# Fitting an antibody to ribosomal protein eL38

A tyrosine near the end of the target's chain offers an antibody a broad aromatic ring to lean on. The target is large ribosomal subunit protein eL38 from Panagrolaimus, and the binder is an antibody Fv. All structures and binding outcomes here were computed, and none came from an experiment.

Target sequence: MCKSRISNMPREVKEVKEFLILSRRKDAKYVTVKQNPDNVKFKLRCSKCLHTLVLKDKEKAGKFQSSLPKTLSIRYLK

Starting design: VH: QVQLKESGPGLVAPSQSLSITCTVSGLSSTGYQMNWVRQPPGKGLEWLGMIDANGETIYNSTLKSRLSISKDNSKSQIFLKMNSLQTIDDARYYCVRVNILKHLEMYWGQGTLVTVSA VL: QAVVTQESALTTSPGETVTLTCRSSTGAVGEQHNVNWVQEKPDHLFTGLIGAAGKRFPGVPARFSGSLIGDKAALTITGAQTEDEAIYFCALEYKSRWVFGGGTKLTVL

Predicted starting complex, target first:
């Protein structure tokens, strides 16, 4: 549950469809992408919460990223 | 390996339309963006627009009214159409493929030269 | 409209370290930009060098590295070689739109 605009508590989102719905909210600001050896993490910054989706299949992650809104800023981490 | 080849008309009369085909060969991922870029003679690069694997397009805002990007997945082809060409549109036109994760692959075609003869 | 500015020309020598920079007219280059570096060699041969998060594309020599320095993006060639003589473009990507810099002609003497 998101309580305030300064909360950075991460919430894991387990379903791709749920993450996509969240990414279309008016308060969605940007997505951060981290590619790890065994997974790809997507972190959606909203005003009050940080939503995290973890995908273990990198090809699936690429297909999923194509579905994010093009108006959403995407940041890449090392 | 992915290879890209642009095919265009070479010479175009002023005020006519340009059509360029980018043919993609080799193994490719499904998470990609195809970009169109041009380089006028002796000048730098200008981004024209993109189309992604889902068919969504974004265009350079200054050229948007003259541009159309489309694709035919069955032929592994991406198309650029530009209307109302003038001599300022003289350039080598490139298609550029990137993986959507943005660090795995970038491929450039060899480009095709388009000259608008006055 | 963003204008992306690069040094027009730089000269270096084999074995030297050289840094090319990429500046945006709209403000600091930062994490919100996906900064790409591309090499142009004769005849019209373009090769991607650096992509997201400063990572090299596969097959790119380790002497090439990408970073953010202050408010600019930077391409550093550590131990330049004569084959590195080329034109280098940065491309700033923001919300799926690209803006290219003017390119830097690197001479290796």
């Amino acid at each position: 549950m998101c309580k305030s605009r300064i909360s950075n508590m991460p919430r894991e989102v387990k379903e791709v469809k749920e993450f996509l719905i969240l990414s279309r909210r008016k308060d969605a600001k940007y997505v951060t992408v981290k590619q790890n050896p065994d997974n790809v993490k997507f972190k959606l910054r909203c005003s009050k919460c940080l939503h995290t989706l973890v995908l273990k299949d990198k090809e699936k992650a690429g297909k999923f990223q194509s579905s994010l809104p093009k108006t959403l800023s995407i940041r890449y981490l090392k | 390996q992915v290879q890209l080849k642009e095919s265009g008309p070479g010479l175009v009369a002023p005020s006519q339309s340009l059509s360029i085909t980018c043919t993609v060969s080799g193994l490719s991922s499904t998470g990609y963006q195809m970009n169109w870029v041009r380089q006028p003679p002796g000048k730098g690069l200008e981004w024209l627009g993109m189309i992604d694997a889902n068919g969504e397009t974004i265009y350079n805002s200054t050229l948007k009214s003259r541009l159309s990007i489309s694709k035919d997945n069955s032929k592994s082809q991406i198309f650029l159409k530009m209307n109302s060409l003038q001599t300022i549109d003289d350039a080598r036109y490139y298609c550029v493929r990137v993986n959507i994760l943005k660090h795995l692959e970038m491929y450039w075609g060899q480009g095709t030269l388009v000259t608008v003869s006055a | 409209q963003a204008v992306v500015t690069q040094e027009s020309a730089l000269t270096t020598s084999p074995g030297e370290t050289v840094t090319l920079t990429c500046r945006s007219s709209t403000g600091a280059v930062g994490e919100q930009h996906n900064v790409n570096w591309v090499q142009e060699k004769p005849d019209h041969l373009f090769t991607g060098l650096i992509g997201a998060a400063g990572k090299r594309f596969p097959g790119v020599p380790a002497r090439f590295s990408g970073s953010l320095i202050g408010d600019k993006a930077a391409l550093t060639i550590t131990g330049a070689q004569t084959e590195d003589e080329a034109i280098y473009f940065c491309a700033l990507e923001y919300k799926s739109r690209w803006v290219f810099g003017g390119g830097t002609k690197l001479t290796v003497l």

Numbering runs sequentially along each chain. Residues marked heavy or light belong to the antibody, and all others to the target.

At the start, light Asn34, Ala52 and Ala53 gathered around Tyr76 with heavy Lys102. Heavy Asp52 and Glu56 formed salt bridges with Lys70, while heavy CDR3 reached the helix carrying Gly62 and Gln65.

## 1. Light position 55

With tyrosine in place of light Lys55, predicted binding went down. The lysine, in CDR2, had rested against Lys78, the target's last residue. The variant had no reliable pose, leaving the cause unclear.

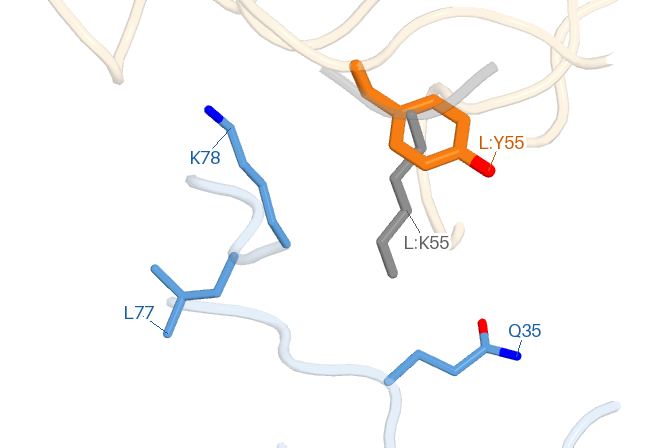
Tyrosine in place of light Lys55 near Gln35, Leu77 and Lys78, with the old side chain gray, the new orange and target residues blue. The close-ups each come from a single predicted structure, whose polar contacts are dashed; the description keeps to bonds found in a majority of the models.

## 2. Heavy position 100

Leucine in place of heavy Ile100 improved predicted binding. Isoleucine had lain against Gly62 and Gln65, hydrogen-bonding to the latter through its backbone. Leucine only grazed Gln65, Ser66 and Tyr76. Heavy Leu101 gained Ala61, but some packing on Tyr76 and Gln35 disappeared, so the contacts did not explain the gain. This became the current lead.

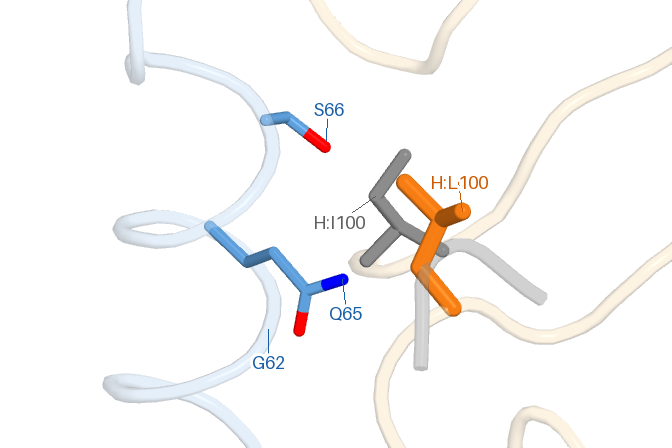
Leucine in place of heavy Ile100, with Gly62, Gln65 and Ser66.

## 3. Heavy position 58

Phenylalanine in place of heavy Ile58 lowered predicted affinity. Both side chains lay against Lys70. Heavy CDR3 gained contacts with Gln65, Tyr76 and Gln35 but lost Ala61. Perhaps the bulkier ring shifted the antibody's seating.

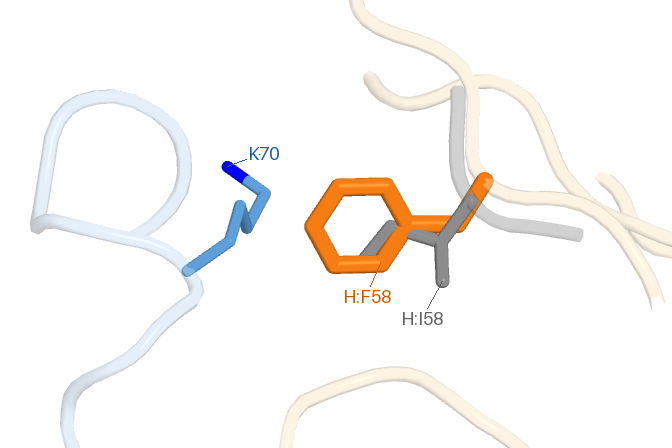
Phenylalanine in place of heavy Ile58, beside Lys70.

## 4. Heavy 101 and light 53, 94 and 95

When valine replaced heavy Leu101, and tryptophan, histidine and glutamine replaced light Ala53, Tyr94 and Lys95, predicted binding fell sharply. In the current lead, heavy Leu101 covered Lys58, Ala61 and Gly62, light Ala53 met Lys78, and light Tyr94 brushed Ser73. Light Lys95 hydrogen-bonded to the Thr71 backbone. No dependable pose emerged, and no single change could be blamed.

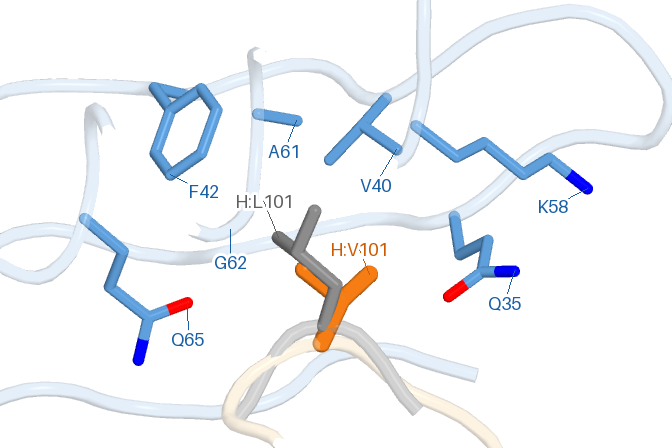
Valine in place of heavy Leu101, with Gln35, Val40, Phe42, Lys58, Ala61, Gly62 and Gln65.

## 5. Light position 55

Tyrosine in place of light Lys55, now on the current lead, made a much worse binder in the prediction. The ring hardly reached Lys78, where lysine had packed. Light Ala53 also lost Lys78, and heavy Asn54 lost its hydrogen bond to the Ser66 backbone. A flexible chain may fit beside the target's terminus better than a stiff ring.

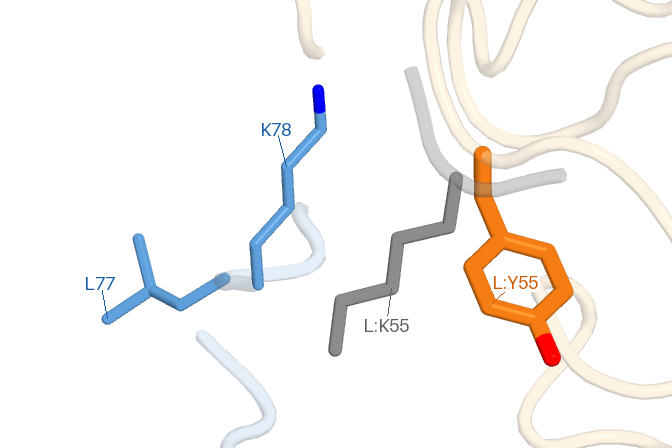
Tyrosine in place of light Lys55, near Leu77 and Lys78.

## 6. Heavy 54, 101 and 103 and light 34

Introducing threonine, lysine and isoleucine in place of heavy Asn54, Leu101 and His103, with phenylalanine in place of light Asn34, brought a steep decline in computed binding. Heavy Asn54 had bonded to Ser66, heavy Leu101 had covered the helix, and heavy His103 and light Asn34 had flanked Tyr76. A new positive charge near Lys58 could have been unwelcome, but without a trustworthy pose that remained a guess.

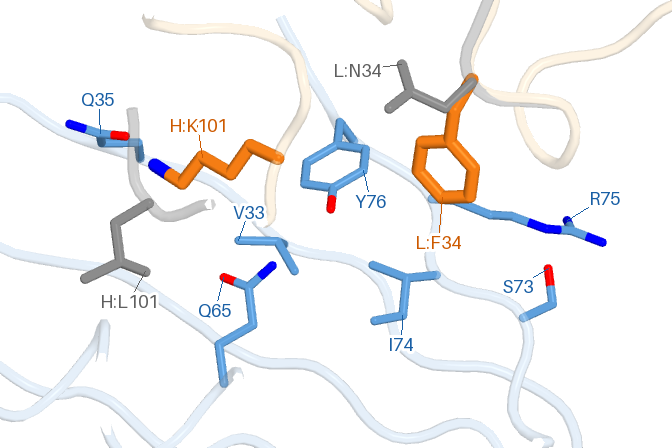
Lysine in place of heavy Leu101 and phenylalanine in place of light Asn34, laid onto the earlier pose near Gln35, Gln65 and Tyr76.

## 7. Heavy 52 and 100 and light 32 and 95

With tyrosines in place of heavy Asp52 and Leu100, tryptophan in place of light Gln32 and serine in place of light Lys95, predicted binding dropped heavily. These changes removed an acid paired with Lys70 and the side chain bonded to Thr71, and put large rings at two lightly touching positions. The pose was too uncertain to show which mattered.

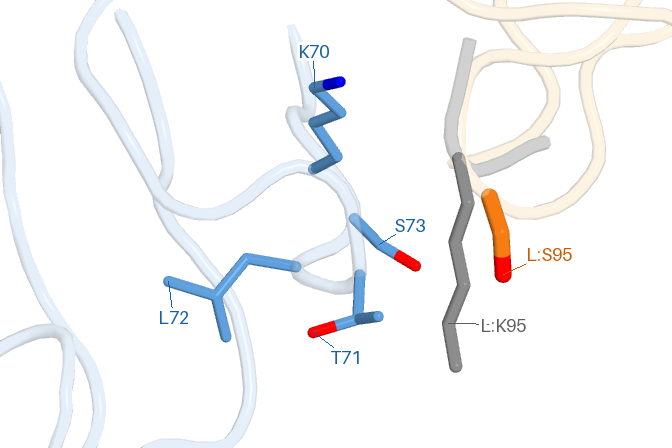
Serine in place of light Lys95, beside Lys70, Thr71, Leu72 and Ser73.

## 8. Light position 31

Predicted binding held about steady with aspartate in place of light Glu31. Both acids only skimmed Arg75, although light Ala53 regained Tyr76. Shortening such a peripheral side chain apparently mattered little, and the current lead stayed.

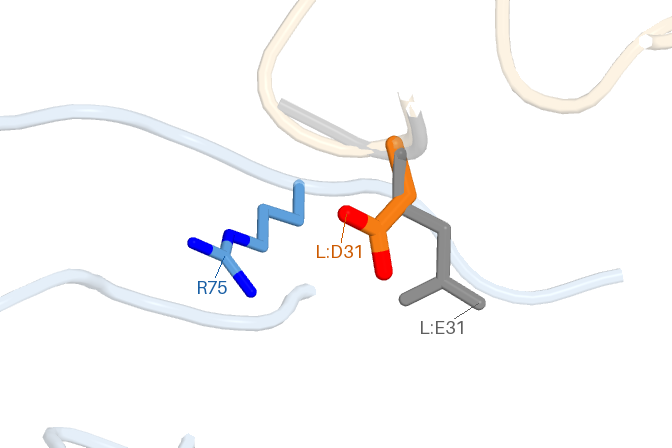
Aspartate in place of light Glu31, near Arg75.

## 9. Light position 54

Aspartate in place of light Gly54 greatly lowered predicted affinity. Like glycine, it scarcely touched Lys78, so no salt bridge resulted. Light Ala52 lost Tyr76, light Ala53 lost Lys78, and light Lys95 lost its bond to Thr71, despite new hydrogen bonds elsewhere to Gln35 and Lys70. Light CDR2 may have needed glycine's backbone freedom.

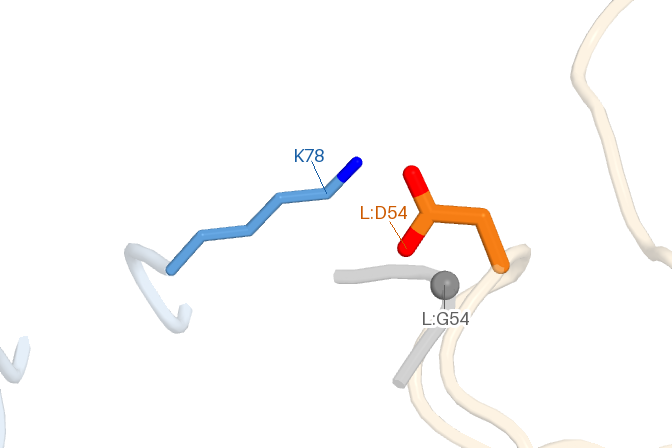
Aspartate in place of light Gly54, near Lys78.

## 10. Heavy position 102

When proline took the place of heavy Lys102, predicted binding rose sharply. Lysine had only grazed Gln35. Proline hydrogen-bonded to it through the backbone and nestled against Lys58 and Glu59. Heavy Leu101 traded Ala61 and Gly62 for Gln35 and Phe42, while heavy Leu100 settled on Tyr76.

Proline restricts the backbone, and it plausibly held CDR3 in a shape that brought both leucines onto hydrophobic side chains. Removing a positive charge near Lys58 may also have helped. This became the current lead.

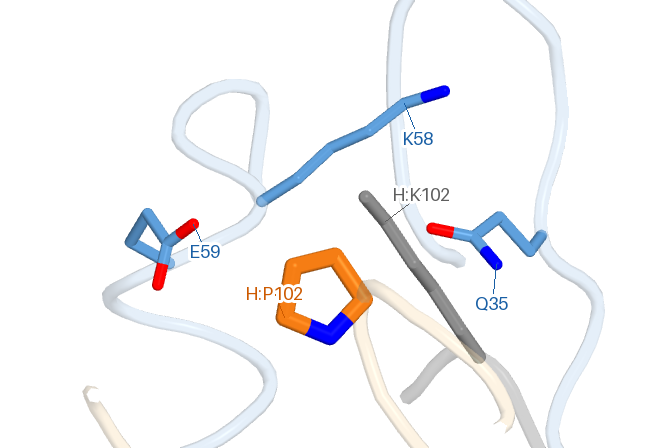
Proline in place of heavy Lys102, with Gln35, Lys58 and Glu59.

## 11. Heavy 54 and 101 and light 53 and 94

Aspartate in place of heavy Asn54, phenylalanines in place of heavy Leu101 and light Ala53, and histidine in place of light Tyr94 gave a weaker predicted binder. The aspartate bonded to Ser67 instead of the Ser66 backbone, and the histidine bonded to Ser73. Heavy Phe101 reached Val40 and the helix but gave up Phe42, Gln65 and Tyr76. Light Phe53 left Lys78 and reached Val33 and Gln35. The two rings may have competed for space, though neither was tested alone.

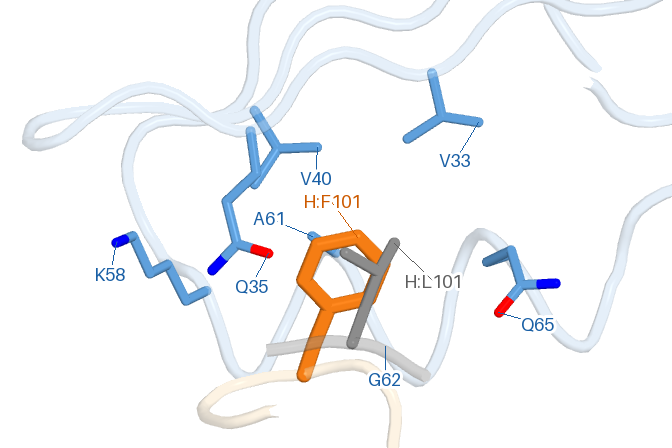
Phenylalanine in place of heavy Leu101, with Val33, Gln35, Val40, Ala61, Gly62 and Gln65.

## 12. Light position 96

Asparagine in place of light Ser96 produced no real shift in predicted binding. Serine had just brushed Lys70, whereas asparagine packed against it and hydrogen-bonded to its backbone. The bond may merely have replaced one with water, and the change was not kept.

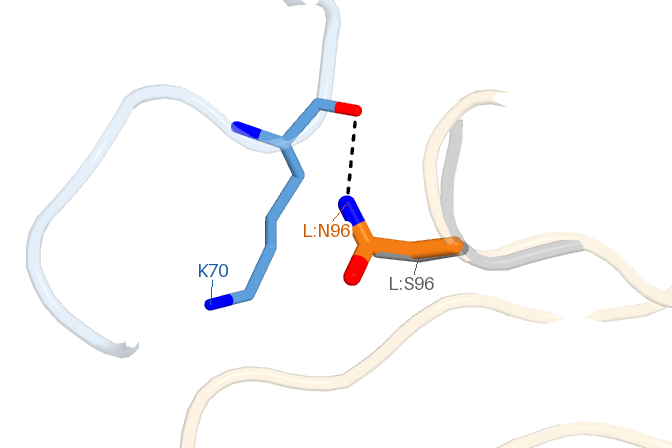
Asparagine in place of light Ser96, beside Lys70.

## 13. Light position 96

With histidine in place of light Ser96, predicted binding stayed put. The ring lay against Lys70 more fully than serine had, suggesting that extra contact here was tolerated but worth little. The current lead was unchanged.

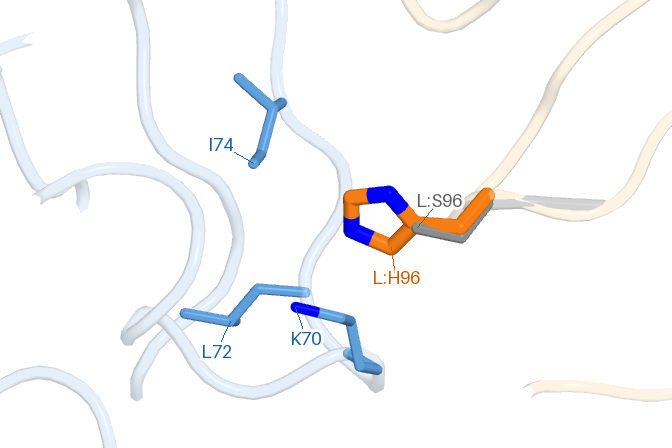
Histidine in place of light Ser96, with Lys70, Leu72 and Ile74.

## 14. Light position 31

Computed binding was about the same with tyrosine in place of light Glu31. Glutamate had skimmed Arg75 and Leu77, and tyrosine skimmed only Arg75, while heavy Leu101 picked up Val40. The negative charge seemed dispensable, but the change was not adopted.

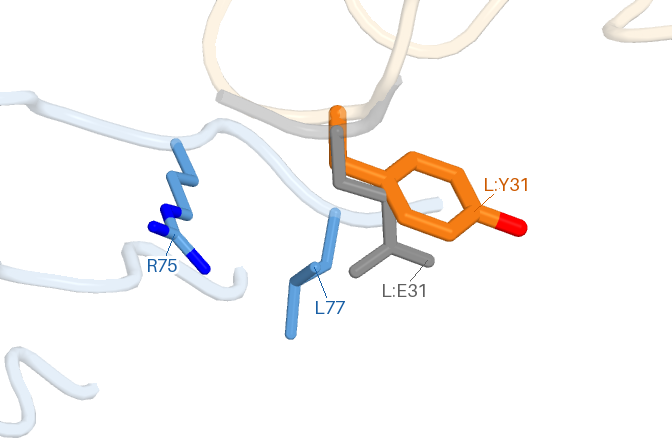
Tyrosine in place of light Glu31, near Arg75 and Leu77.

## 15. Heavy 56 and 100 and light 32 and 95

Aspartate in place of heavy Glu56, valine in place of heavy Leu100, and glycines in place of light Gln32 and Lys95 reduced predicted affinity. The shorter acid lost the salt bridge with Lys70, while valine kept Tyr76. The glycines gave up packing on Arg75, Thr71 and Ser73, along with the bond to Thr71. New hydrogen bonds from light Gly32 to Ser73 and heavy Asn99 to Gln65 apparently did not make up for the combined trimming.

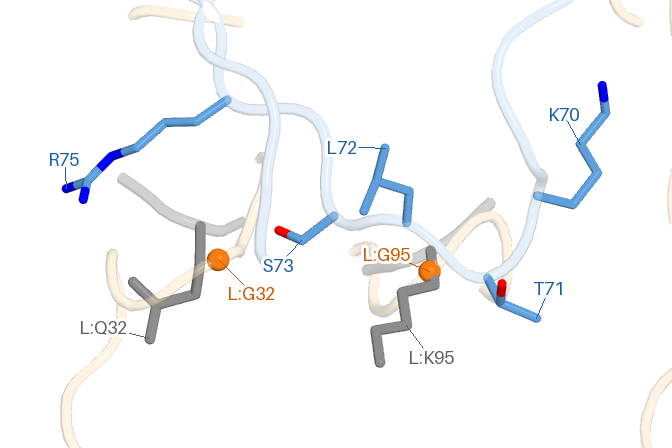
Glycines in place of light Lys95 and Gln32, with Lys70, Thr71, Ser73 and Arg75.

## 16. Heavy 53, 58 and 100 and light 96

With isoleucines in place of heavy Ala53 and Leu100, valine in place of heavy Ile58 and asparagine in place of light Ser96, predicted binding went up. Heavy Ile53 reached Ser66, where alanine had made no lasting contact. Heavy Val58 and Ile100 kept their predecessors' partners, Lys70 and Tyr76, and light Asn96 again bonded to the Lys70 backbone. Asparagine alone had been neutral, so the heavy changes or the combination probably supplied the gain. All were carried into the current lead.

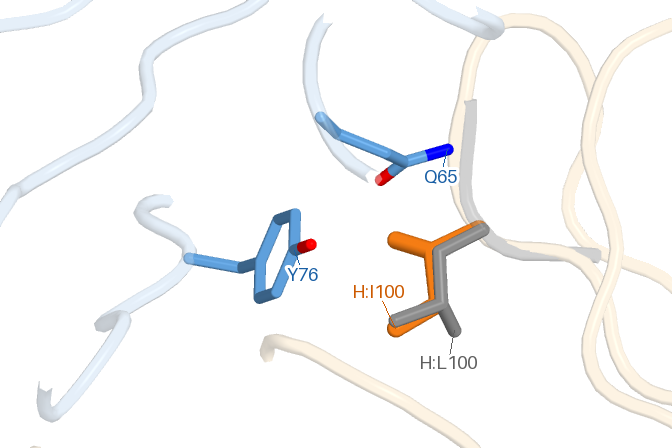
Isoleucine in place of heavy Leu100, with Gln65 and Tyr76.

## 17. Heavy position 102

Tyrosine in place of heavy Pro102 made a worse binder by prediction. It kept the backbone bond to Gln35 and the contact with Lys58, left Glu59, reached Val40 and bonded to the backbones of Asn36 and Asn39. However, heavy Ile100 lost Tyr76, heavy Leu101 lost Phe42, and heavy Asn54 switched from Ser66 to Ser67. This supported the idea that proline's value lay in positioning its neighbors.

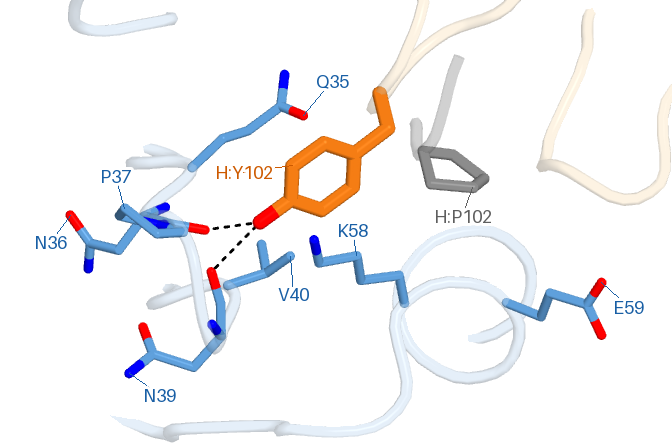
Tyrosine in place of heavy Pro102, with Gln35, Asn36, Asn39, Val40, Lys58 and Glu59.

## What this target wants

Design 16 was the best overall, with a confidently modelled interface and far better predicted binding than the start. It carried heavy Ile53, Val58 and Pro102 and light Asn96, while heavy position 100 had returned to isoleucine.

Final design: VH: QVQLKESGPGLVAPSQSLSITCTVSGLSSTGYQMNWVRQPPGKGLEWLGMIDINGETVYNSTLKSRLSISKDNSKSQIFLKMNSLQTIDDARYYCVRVNILPHLEMYWGQGTLVTVSA VL: QAVVTQESALTTSPGETVTLTCRSSTGAVGEQHNVNWVQEKPDHLFTGLIGAAGKRFPGVPARFSGSLIGDKAALTITGAQTEDEAIYFCALEYKNRWVFGGGTKLTVL

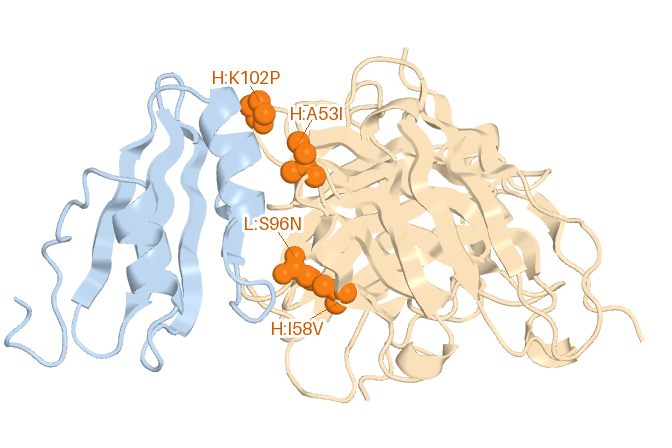
The final complex, with the target pale blue, the binder pale orange and side chains that differ from the start as orange spheres.

The predictions favored proline at heavy 102, preceded by aliphatic side chains: isoleucine or leucine at 100 against Tyr76, and leucine at 101 against Gln35, Phe42, Gln65 and Tyr76. Light Asn34, Ala52 and Ala53 completed a compact surround for Tyr76.

Around Lys70, the favored designs kept the acids at heavy 52 and 56 and a modest branched side chain at heavy 58. Heavy Ile53 and Asn54 met Ser66, and light Lys95 lay along Thr71 and Ser73. Several of these positions were changed only in groups, so their individual importance remained uncertain. Light 31 and 96 tolerated varied chemistry.

The predictions argued against aromatic rings at heavy 58, heavy 102 and light 55, and against aspartate in place of light Gly54. Above all, they favored keeping heavy CDR3 seated on Tyr76 and Phe42 over adding hydrogen bonds at the edges.